# Side-chain substitutions in a nanobody against UPF0235 protein B5V00_15990

The starting design is a 124-residue nanobody (VHH) that sits against the bacterial UPF0235 protein B5V00_15990, with all three CDR loops gathered around a target helix and the loops nearby. Every structure and binding outcome here is a computed prediction, and none has been measured in an assay.

Target sequence: MPCLQSTADGVVLAILVQPRASRNQLVGMQGNELKVRLTSPPVEGAANKLCGRFFSKLFGIARGQVELIAGDKSRHKRLLLHGVSESDARRVLSEYLPSDS

Starting nanobody: EVQLVESGGGLVQPGGSLRLSCAASGFSFSDDPWIGWVRRAPGKGEELVARILPSLDLTSYADSVKGRFTISADISKNTAYLQMNSLRVEDTAVYYCAKAKGPRASSPDDYDYWGQGTLVTVSS

In silico complex, binder last:
Amino acid sequence: MPCLQSTADGVVLAILVQPRASRNQLVGMQGNELKVRLTSPPVEGAANKLCGRFFSKLFGIARGQVELIAGDKSRHKRLLLHGVSESDARRVLSEYLPSDS
Amino acid sequence: EVQLVESGGGLVQPGGSLRLSCAASGFSFSDDPWIGWVRRAPGKGEELVARILPSLDLTSYADSVKGRFTISADISKNTAYLQMNSLRVEDTAVYYCAKAKGPRASSPDDYDYWGQGTLVTVSS
């Protein structure tokens, strides 16, 4: 998947955040990014905090294993998922994404 | 103390429907817990049939129940539900509501707080 890049410490996930959604939702791939709707208000800190909650639970890892490594003030974010392999990340994401993407 | 109380079990014919409820206390669904429904049939092991993270609306299902069972939750009532449709004799089991002990919640071994169970019998 183009949104995943393996590293020595885990996998980097590239996401595009849509804030102020009515519910949290994985939408699908948009270009090389995973689009995600989040219920956070359009305040930077709120979206970053909710990203940590959402993806730590999605991947079944501790909150501290999700590190925002880029896009602190941007809707285009990169998250390092510590201790997660690219193959495991692909398996998890395939469960929640449309079968045709 | 964490408590989970199941209700809604009973006797139903094949093809019928039941709705199970799980009222939770001692923690809040807004705290991002995984809540699961685990069933145990006589002489068989445990099967996680469905799970939900209510605050984030994340769900998953065992292949044996996909398309027939729907898990849901009402955060304001701190209650989870399992809608079971098109029931089969092999769905006969005691159904337990459970809360995961940590971030992993993909198998019964990941759950450490369990309700008393509610019996579902599917019999012609």
């Amino acid at each position: 998947m183009p949104c995943l890049q393996s590293t020595a410490d885990g996998v980097v996930l590239a996401i595009l955040v849509q804030p102020r959604a009515s519910r949290n939702q994985l939408v699908g791939m948009q270009g090389n990014e995973l689009k995600v709707r989040l219920t956070s208000p359009p305040v930077e800190g709120a979206a970053n905090k909710l990203c940590g909650r959402f993806f730590s639970k999605l991947f079944g890892i501790a909150r501290g294993q999700v590190e925002l490594i880029a896009g602190d003030k941007s809707r285009h974010k990169r998250l390092l998922l510590h201790g997660v392999s690219e193959s495991d990340a692909r398996r998890v994401l395939s469960e929640y994404l449309p079968s045709d993407s | 103390e964490v408590q989970l109380v199941e209700s809604g079990g009973g006797l139903v014919q094949p093809g019928g429907s039941l709705r199970l409820s799980c009222a939770a206390s001692g923690f809040s669904f807004s705290d991002d817990p995984w809540i699961g429904w685990v069933r145990r049939a006589p002489g068989k092991g445990e099967e996680l049939v469905a799970r939900i993270l209510p605050s984030l609306d994340l769900t998953s299902y065992a292949d044996s129940v996909k398309g027939r069972f729907t898990i849901s939750a009402d955060i304001s009532k701190n209650t989870a539900y399992l809608q079971m449709n098109s029931l089969r004799v092999e769905d006969t089991a005691v159904y337990y509501c459970a809360k995961a002990k940590g971030p992993r919640a993909s198998s019964p071994d990941d759950y450490d707080y369990w309700g008393q169970g509610t019996l579902v019998t599917v019999s012609s």

Numbering runs sequentially along each chain, without an antibody scheme. In the binder's CDR2, Leu53, Leu56 and Leu58 together cover the target's helical residues Arg53, Phe54, Lys57 and Leu58, while binder Asp57 rests against Arg23 in a target loop. From CDR1, Asp32 reaches target Arg53 and Lys57. From CDR3, Pro103 lies on the target loop residues Gly60 and Ile61.

All substitutions are in the binder. Each mutant is made from, and compared with, the best design so far, called the reference.

## 1. p.Asp57Gly

Asp57 in CDR2 leans on target Arg23, and glycine removes its side chain. Predicted binding by the p.Asp57Gly mutant resembles that of the reference, so the starting design stays.

Gly57 has no lasting contact with the target. The contact with Arg23 apparently contributes little in this pose, despite the opposite charges.

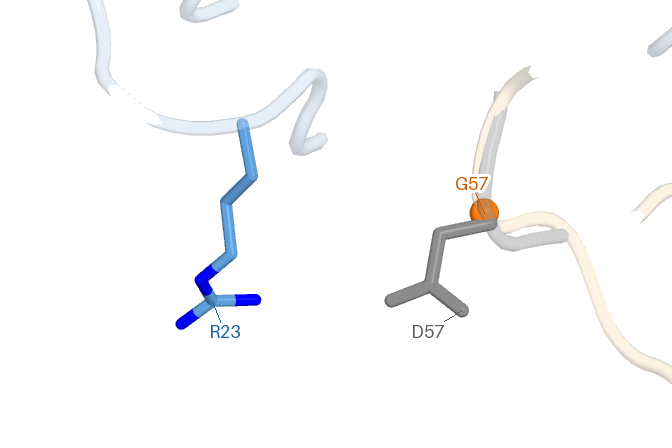
Close-up of p.Asp57Gly beside target Arg23, with the old side chain in gray, the new residue in orange and the target in blue. Throughout, dashed lines are the polar contacts of just the one model drawn; the description keeps to bonds found in a majority of the models.

## 2. p.Asp32Ser

Asp32 in CDR1 forms a salt bridge with target Arg53, and it both touches target Lys57 and makes a backbone hydrogen bond to it. With p.Asp32Ser, predicted binding comes out weaker than for the reference, and aspartate is kept.

The mutant cannot be placed reliably on the target. Serine is shorter and uncharged, so losing the salt bridge is a likely cause.

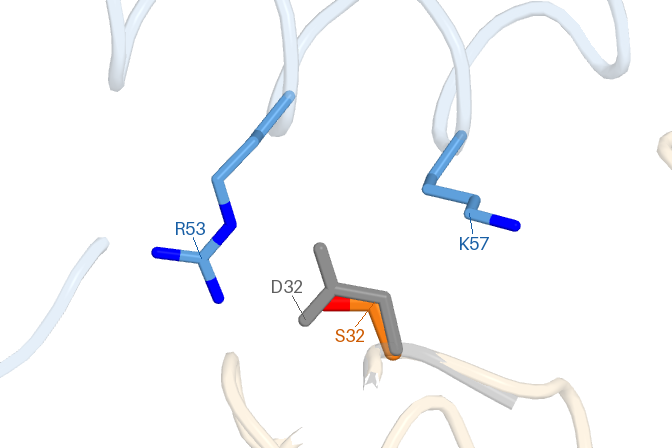
The p.Asp32Ser mutant laid onto the reference pose, with target Arg53 and Lys57.

## 3. p.Leu56Asp

Leu56 in CDR2 nestles against target Arg53, Phe54 and Lys57. The prediction for p.Leu56Asp is a worse binder, and the reference stands.

No dependable pose emerges. An acid might seem suited to two basic neighbors, but arginine and lysine also have long hydrocarbon stems. Together with the phenylalanine ring, these probably form a greasy patch that suits leucine better.

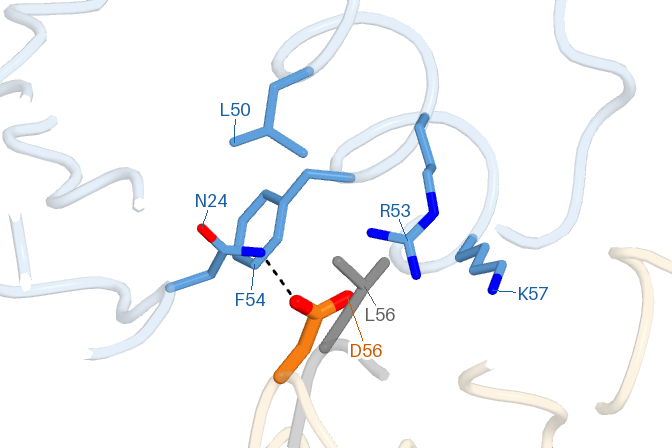
Close-up of p.Leu56Asp with target Asn24, Leu50, Arg53, Phe54 and Lys57.

## 4. p.Leu56Lys

Here the same leucine, lying on target Arg53, Phe54 and Lys57, becomes a long, positively charged residue. In the model, p.Leu56Lys renders the binder less sticky toward the target, so leucine stays.

The bound arrangement is uncertain. Lysine offers some hydrocarbon, but it lacks leucine's branched shape and would bring its charge near two like charges, both plausible costs.

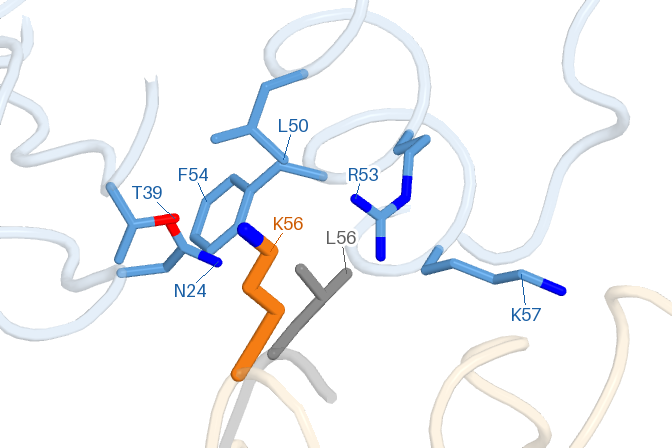
The p.Leu56Lys mutant laid onto the reference pose, with target residues including Arg53, Phe54 and Lys57.

## 5. p.Pro103Asp

Pro103 in CDR3 contacts target Gly60 and Ile61. Predicted binding by the p.Pro103Asp mutant far surpasses that of the reference, and it becomes the new reference.

Asp103 lies against target Ile61 and Ala62, and over in CDR2, binder Asp57 gains a hydrogen bond to target Asn24. No salt bridge appears for the new aspartate. Releasing proline's backbone constraint may let the nanobody settle better, though this mutant cannot separate that effect from the added charge.

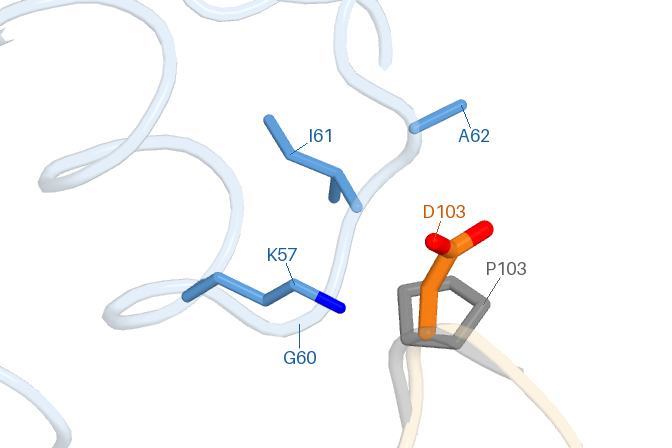
Close-up of p.Pro103Asp with target Lys57, Gly60, Ile61 and Ala62.

## 6. p.Arg104Ser

Arg104, next along CDR3, only grazes target Gly60. With p.Arg104Ser, computed binding comes out far weaker than for the reference, so arginine is retained.

There is no trustworthy pose, and so faint an original contact does not explain so large a drop. Arginine might support the shape of CDR3 or balance nearby acidic binder residues.

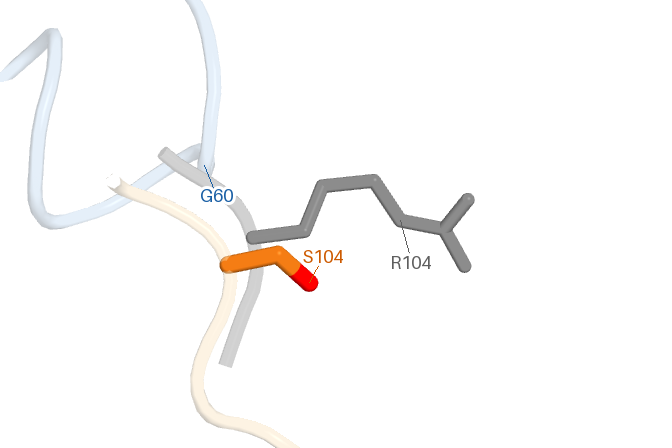
Close-up of p.Arg104Ser with target Gly60.

## 7. p.Arg104Tyr

This mutant trades Arg104, with its light touch on target Gly60, for a bulky aromatic residue. The modelled result of p.Arg104Tyr is a much worse binder, and the reference is unchanged.

Again the nanobody has no well-defined placement. Since neither a small nor a large neutral residue stands in for arginine, its charge or hydrogen-bonding pattern probably matters more than bulk.

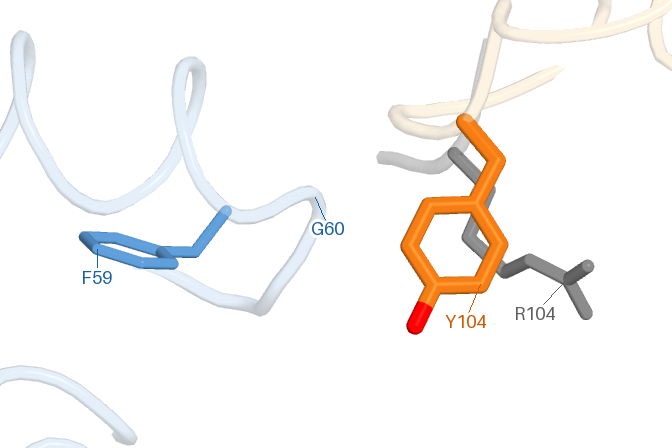
Close-up of p.Arg104Tyr with target Phe59 and Gly60.

## 8. p.Leu56Asp

Aspartate at binder position 56 returns, now alongside Asp103. The leucine it replaces still sits on target Arg53, Phe54 and Lys57. Here p.Leu56Asp is predicted to render the binder far less sticky toward the target, and it is dropped.

The complex cannot be modelled with confidence. The change in CDR3 does not seem to relieve the need for nonpolar packing in CDR2.

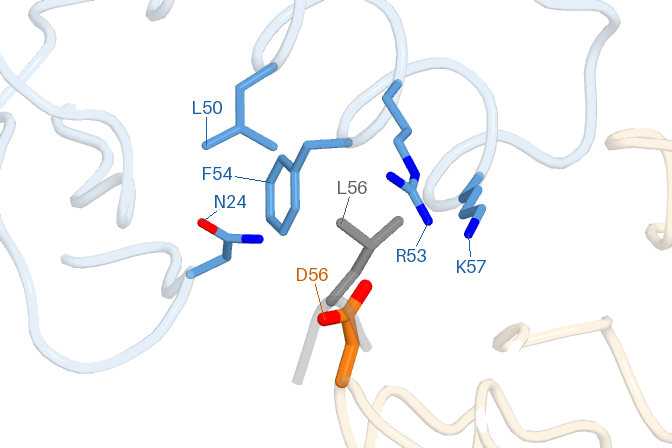
Close-up of p.Leu56Asp among target Asn24, Leu50, Arg53, Phe54 and Lys57.

## 9. p.Pro33Ile

Pro33 in CDR1 follows Asp32 but has no consistent target contact of its own. Predicted binding by the p.Pro33Ile mutant surpasses that of the reference, so Ile33 is carried forward with Asp103.

Ile33 does not steadily touch the target either. However, binder Asp103 gains a salt bridge with target Lys57 and gives up its contact with target Ala62. The benefit therefore looks indirect, perhaps a change in the CDR1 backbone or its packing that repositions CDR3.

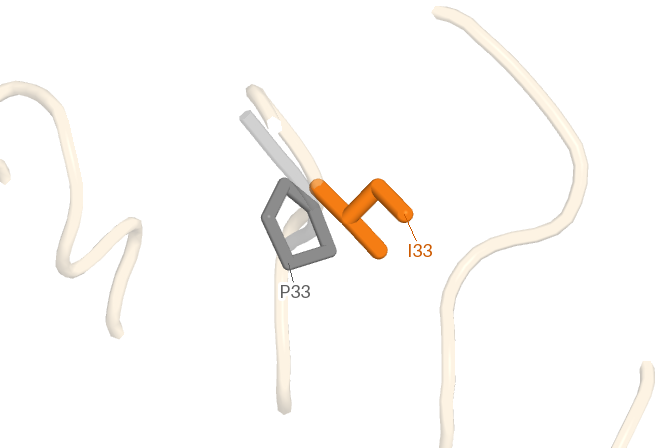
Close-up of p.Pro33Ile, with no target residue near enough to be drawn.

## 10. p.Asp57Gly

In the current reference, binder Asp57 contacts target Arg23 and Asn24 and hydrogen-bonds to both the backbone and side chain of Asn24. With p.Asp57Gly, modelled binding comes out weaker than for the reference, and aspartate stays.

Gly57 makes no stable contact, and a new backbone hydrogen bond from binder Leu56 to target Asn24 apparently does not compensate. The same substitution is neutral in mutant 1, probably because the aspartate there has no such hydrogen bonds to lose.

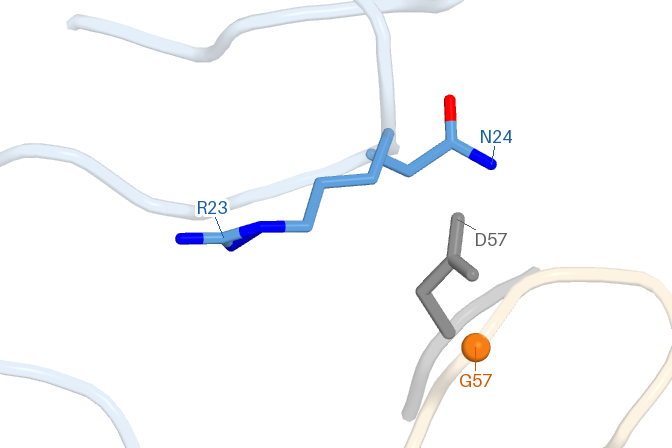
Close-up of p.Asp57Gly with target Arg23 and Asn24.

## 11. p.Leu56Glu

Glutamate, one methylene longer than aspartate, replaces binder Leu56 against target Arg53, Phe54 and Lys57. For p.Leu56Glu, the prediction is a far worse binder, and the reference holds.

No reliable pose is found. Extra reach toward the basic side chains seems no replacement for a hydrocarbon surface next to Phe54.

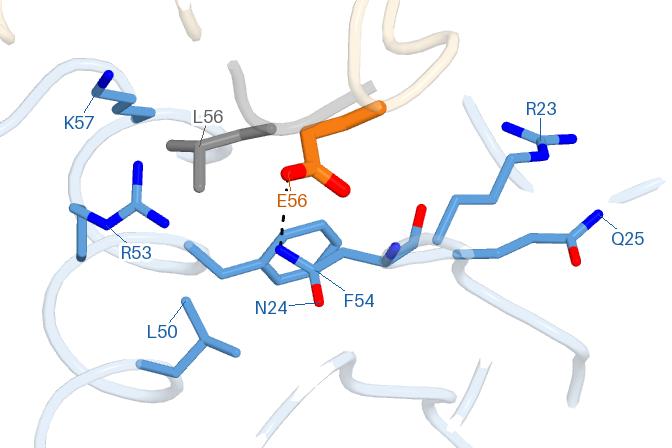
Close-up of p.Leu56Glu with target residues including Arg23, Asn24, Arg53, Phe54 and Lys57.

## 12. p.Asp57Ser

Serine puts a small hydroxyl side chain where binder Asp57 touches target Arg23 and hydrogen-bonds to target Asn24. As modelled, p.Asp57Ser renders the binder less sticky toward the target, so it is not kept.

Ser57 merely brushes those two residues, and the hydrogen bonds are gone. Taken with the glycine result, this suggests that the current pose uses the carboxylate's reach or charge.

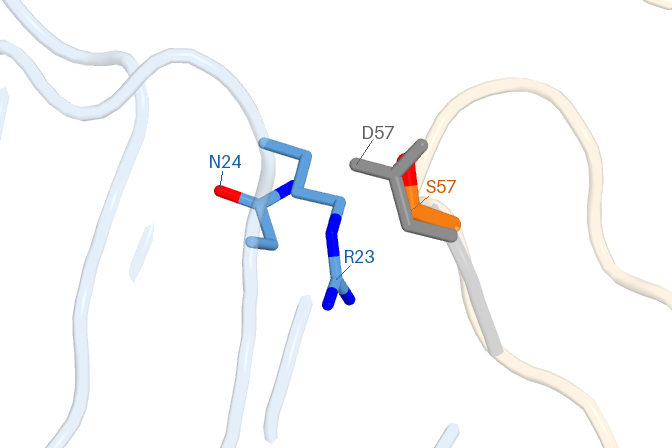
Close-up of p.Asp57Ser with target Arg23 and Asn24.

## 13. p.Leu53Val

Leu53 in CDR2 rests against target Lys57, and valine is a shorter nonpolar replacement. Computed binding by the p.Leu53Val mutant exceeds that of the reference, so Val53 joins Ile33 and Asp103.

Val53 still touches Lys57. Binder Trp34 gains a hydrogen bond to that lysine's backbone, and the backbone of binder Leu56 gains one to target Asn24, while binder Asp57 loses its hydrogen bonding to Asn24. The smaller side chain may give neighboring residues room to fit more closely.

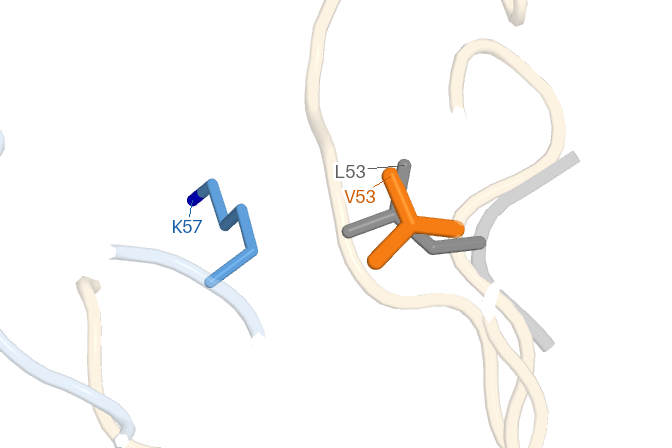
Close-up of p.Leu53Val with target Lys57.

## 14. p.Leu56Gly

Binder Leu56 now combines a backbone hydrogen bond to target Asn24 with its packing against target Arg53, Phe54 and Lys57. With p.Leu56Gly, predicted binding comes out much weaker than for the reference, and leucine remains.

The mutant has no convincing docked position. Glycine adds no charge, which suggests that losing leucine's packing is costly in itself, although a floppier loop could contribute.

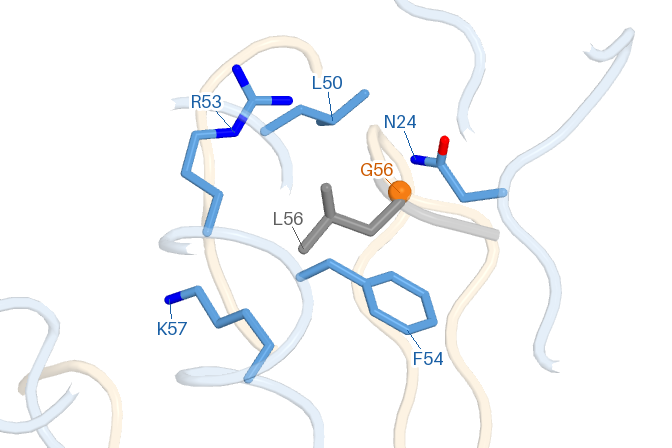
Close-up of p.Leu56Gly with target Asn24, Leu50, Arg53, Phe54 and Lys57.

## 15. p.Leu56Arg

Arginine takes the place of binder Leu56 amid target Asn24, Arg53, Phe54 and Lys57. The computed outcome of p.Leu56Arg is a far worse binder, leaving the reference as it is.

Its placement is unresolved. Arginine can stack on aromatic rings, but here its size and its charge beside two basic residues probably outweigh any such benefit.

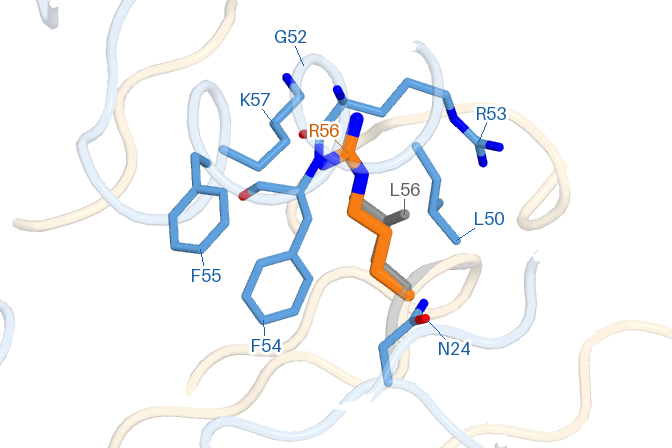
The p.Leu56Arg mutant laid onto the reference pose, with target residues including Asn24, Arg53, Phe54 and Lys57.

## 16. p.Leu58Met

The binder's Leu58, in CDR2, fits against target Phe54, Lys57, Leu58 and Tyr96. In the prediction, p.Leu58Met renders the binder less sticky toward the target, and leucine is kept.

Met58 holds the other contacts but loses Tyr96. Elsewhere, binder Trp34 loses its hydrogen bond to target Lys57, binder Leu56 leaves target Phe54, and binder Asp57 leaves target Arg23. Methionine is also hydrophobic, so its longer, unbranched shape is the likely source of the disturbance.

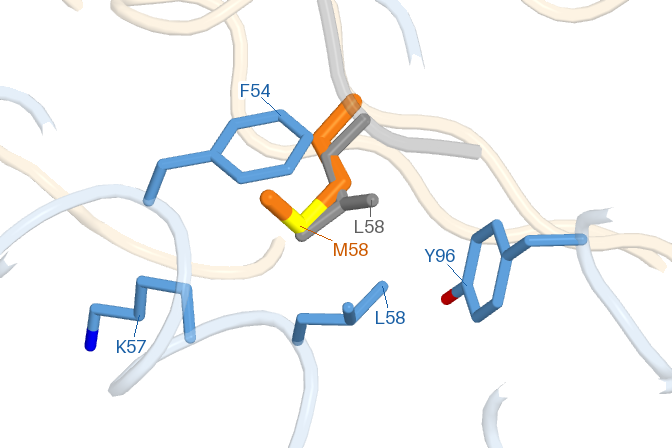
Close-up of p.Leu58Met with target Phe54, Lys57, Leu58 and Tyr96.

## The final design and what the target favors

The best design overall is p.Pro33Ile + p.Leu53Val + p.Pro103Asp. It is predicted to bind far better than the start, and its interface is modelled with confidence.

Final nanobody: EVQLVESGGGLVQPGGSLRLSCAASGFSFSDDIWIGWVRRAPGKGEELVARIVPSLDLTSYADSVKGRFTISADISKNTAYLQMNSLRVEDTAVYYCAKAKGDRASSPDDYDYWGQGTLVTVSS

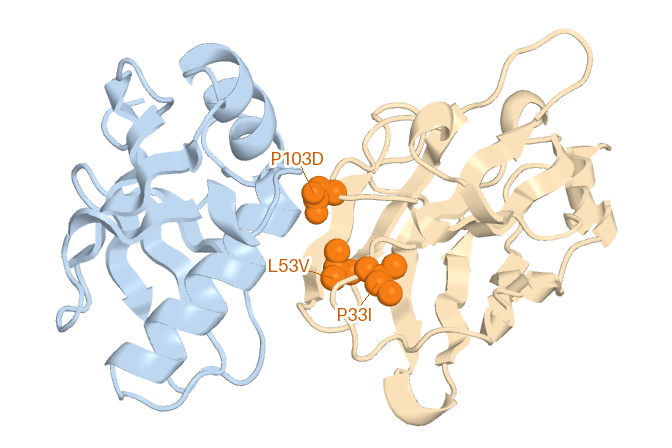
The whole final complex, with the target in pale blue, the binder in pale orange and side chains that differ from the start as orange spheres.

The predictions favor branched, nonpolar CDR2 side chains over the target helix around Phe54 and Lys57: leucine at binder positions 56 and 58, and the smaller valine at 53. Polar contacts surround this core. Binder Asp32 pairs with target Arg53, binder Trp34 hydrogen-bonds to the backbone of target Lys57, and the backbone of binder Leu56 bonds to target Asn24. Binder Thr59, Ser60, Tyr61 and Lys66 extend the interface to target Glu95 and Tyr96, though no mutant tests them.

In the other binder loops, the predictions prefer isoleucine to proline at 33, aspartate to proline at 103, and arginine at 104. Asp103 ends up against target Ile61 and Ala62 without its salt bridge to Lys57, so its value may not depend on that pairing. Aspartate is also the safer choice at binder position 57, although its contribution varies with the pose.

For predicted binding, the changes to avoid in the binder are a charge of either sign or glycine at 56, methionine at 58, serine at 32, and serine or tyrosine at 104.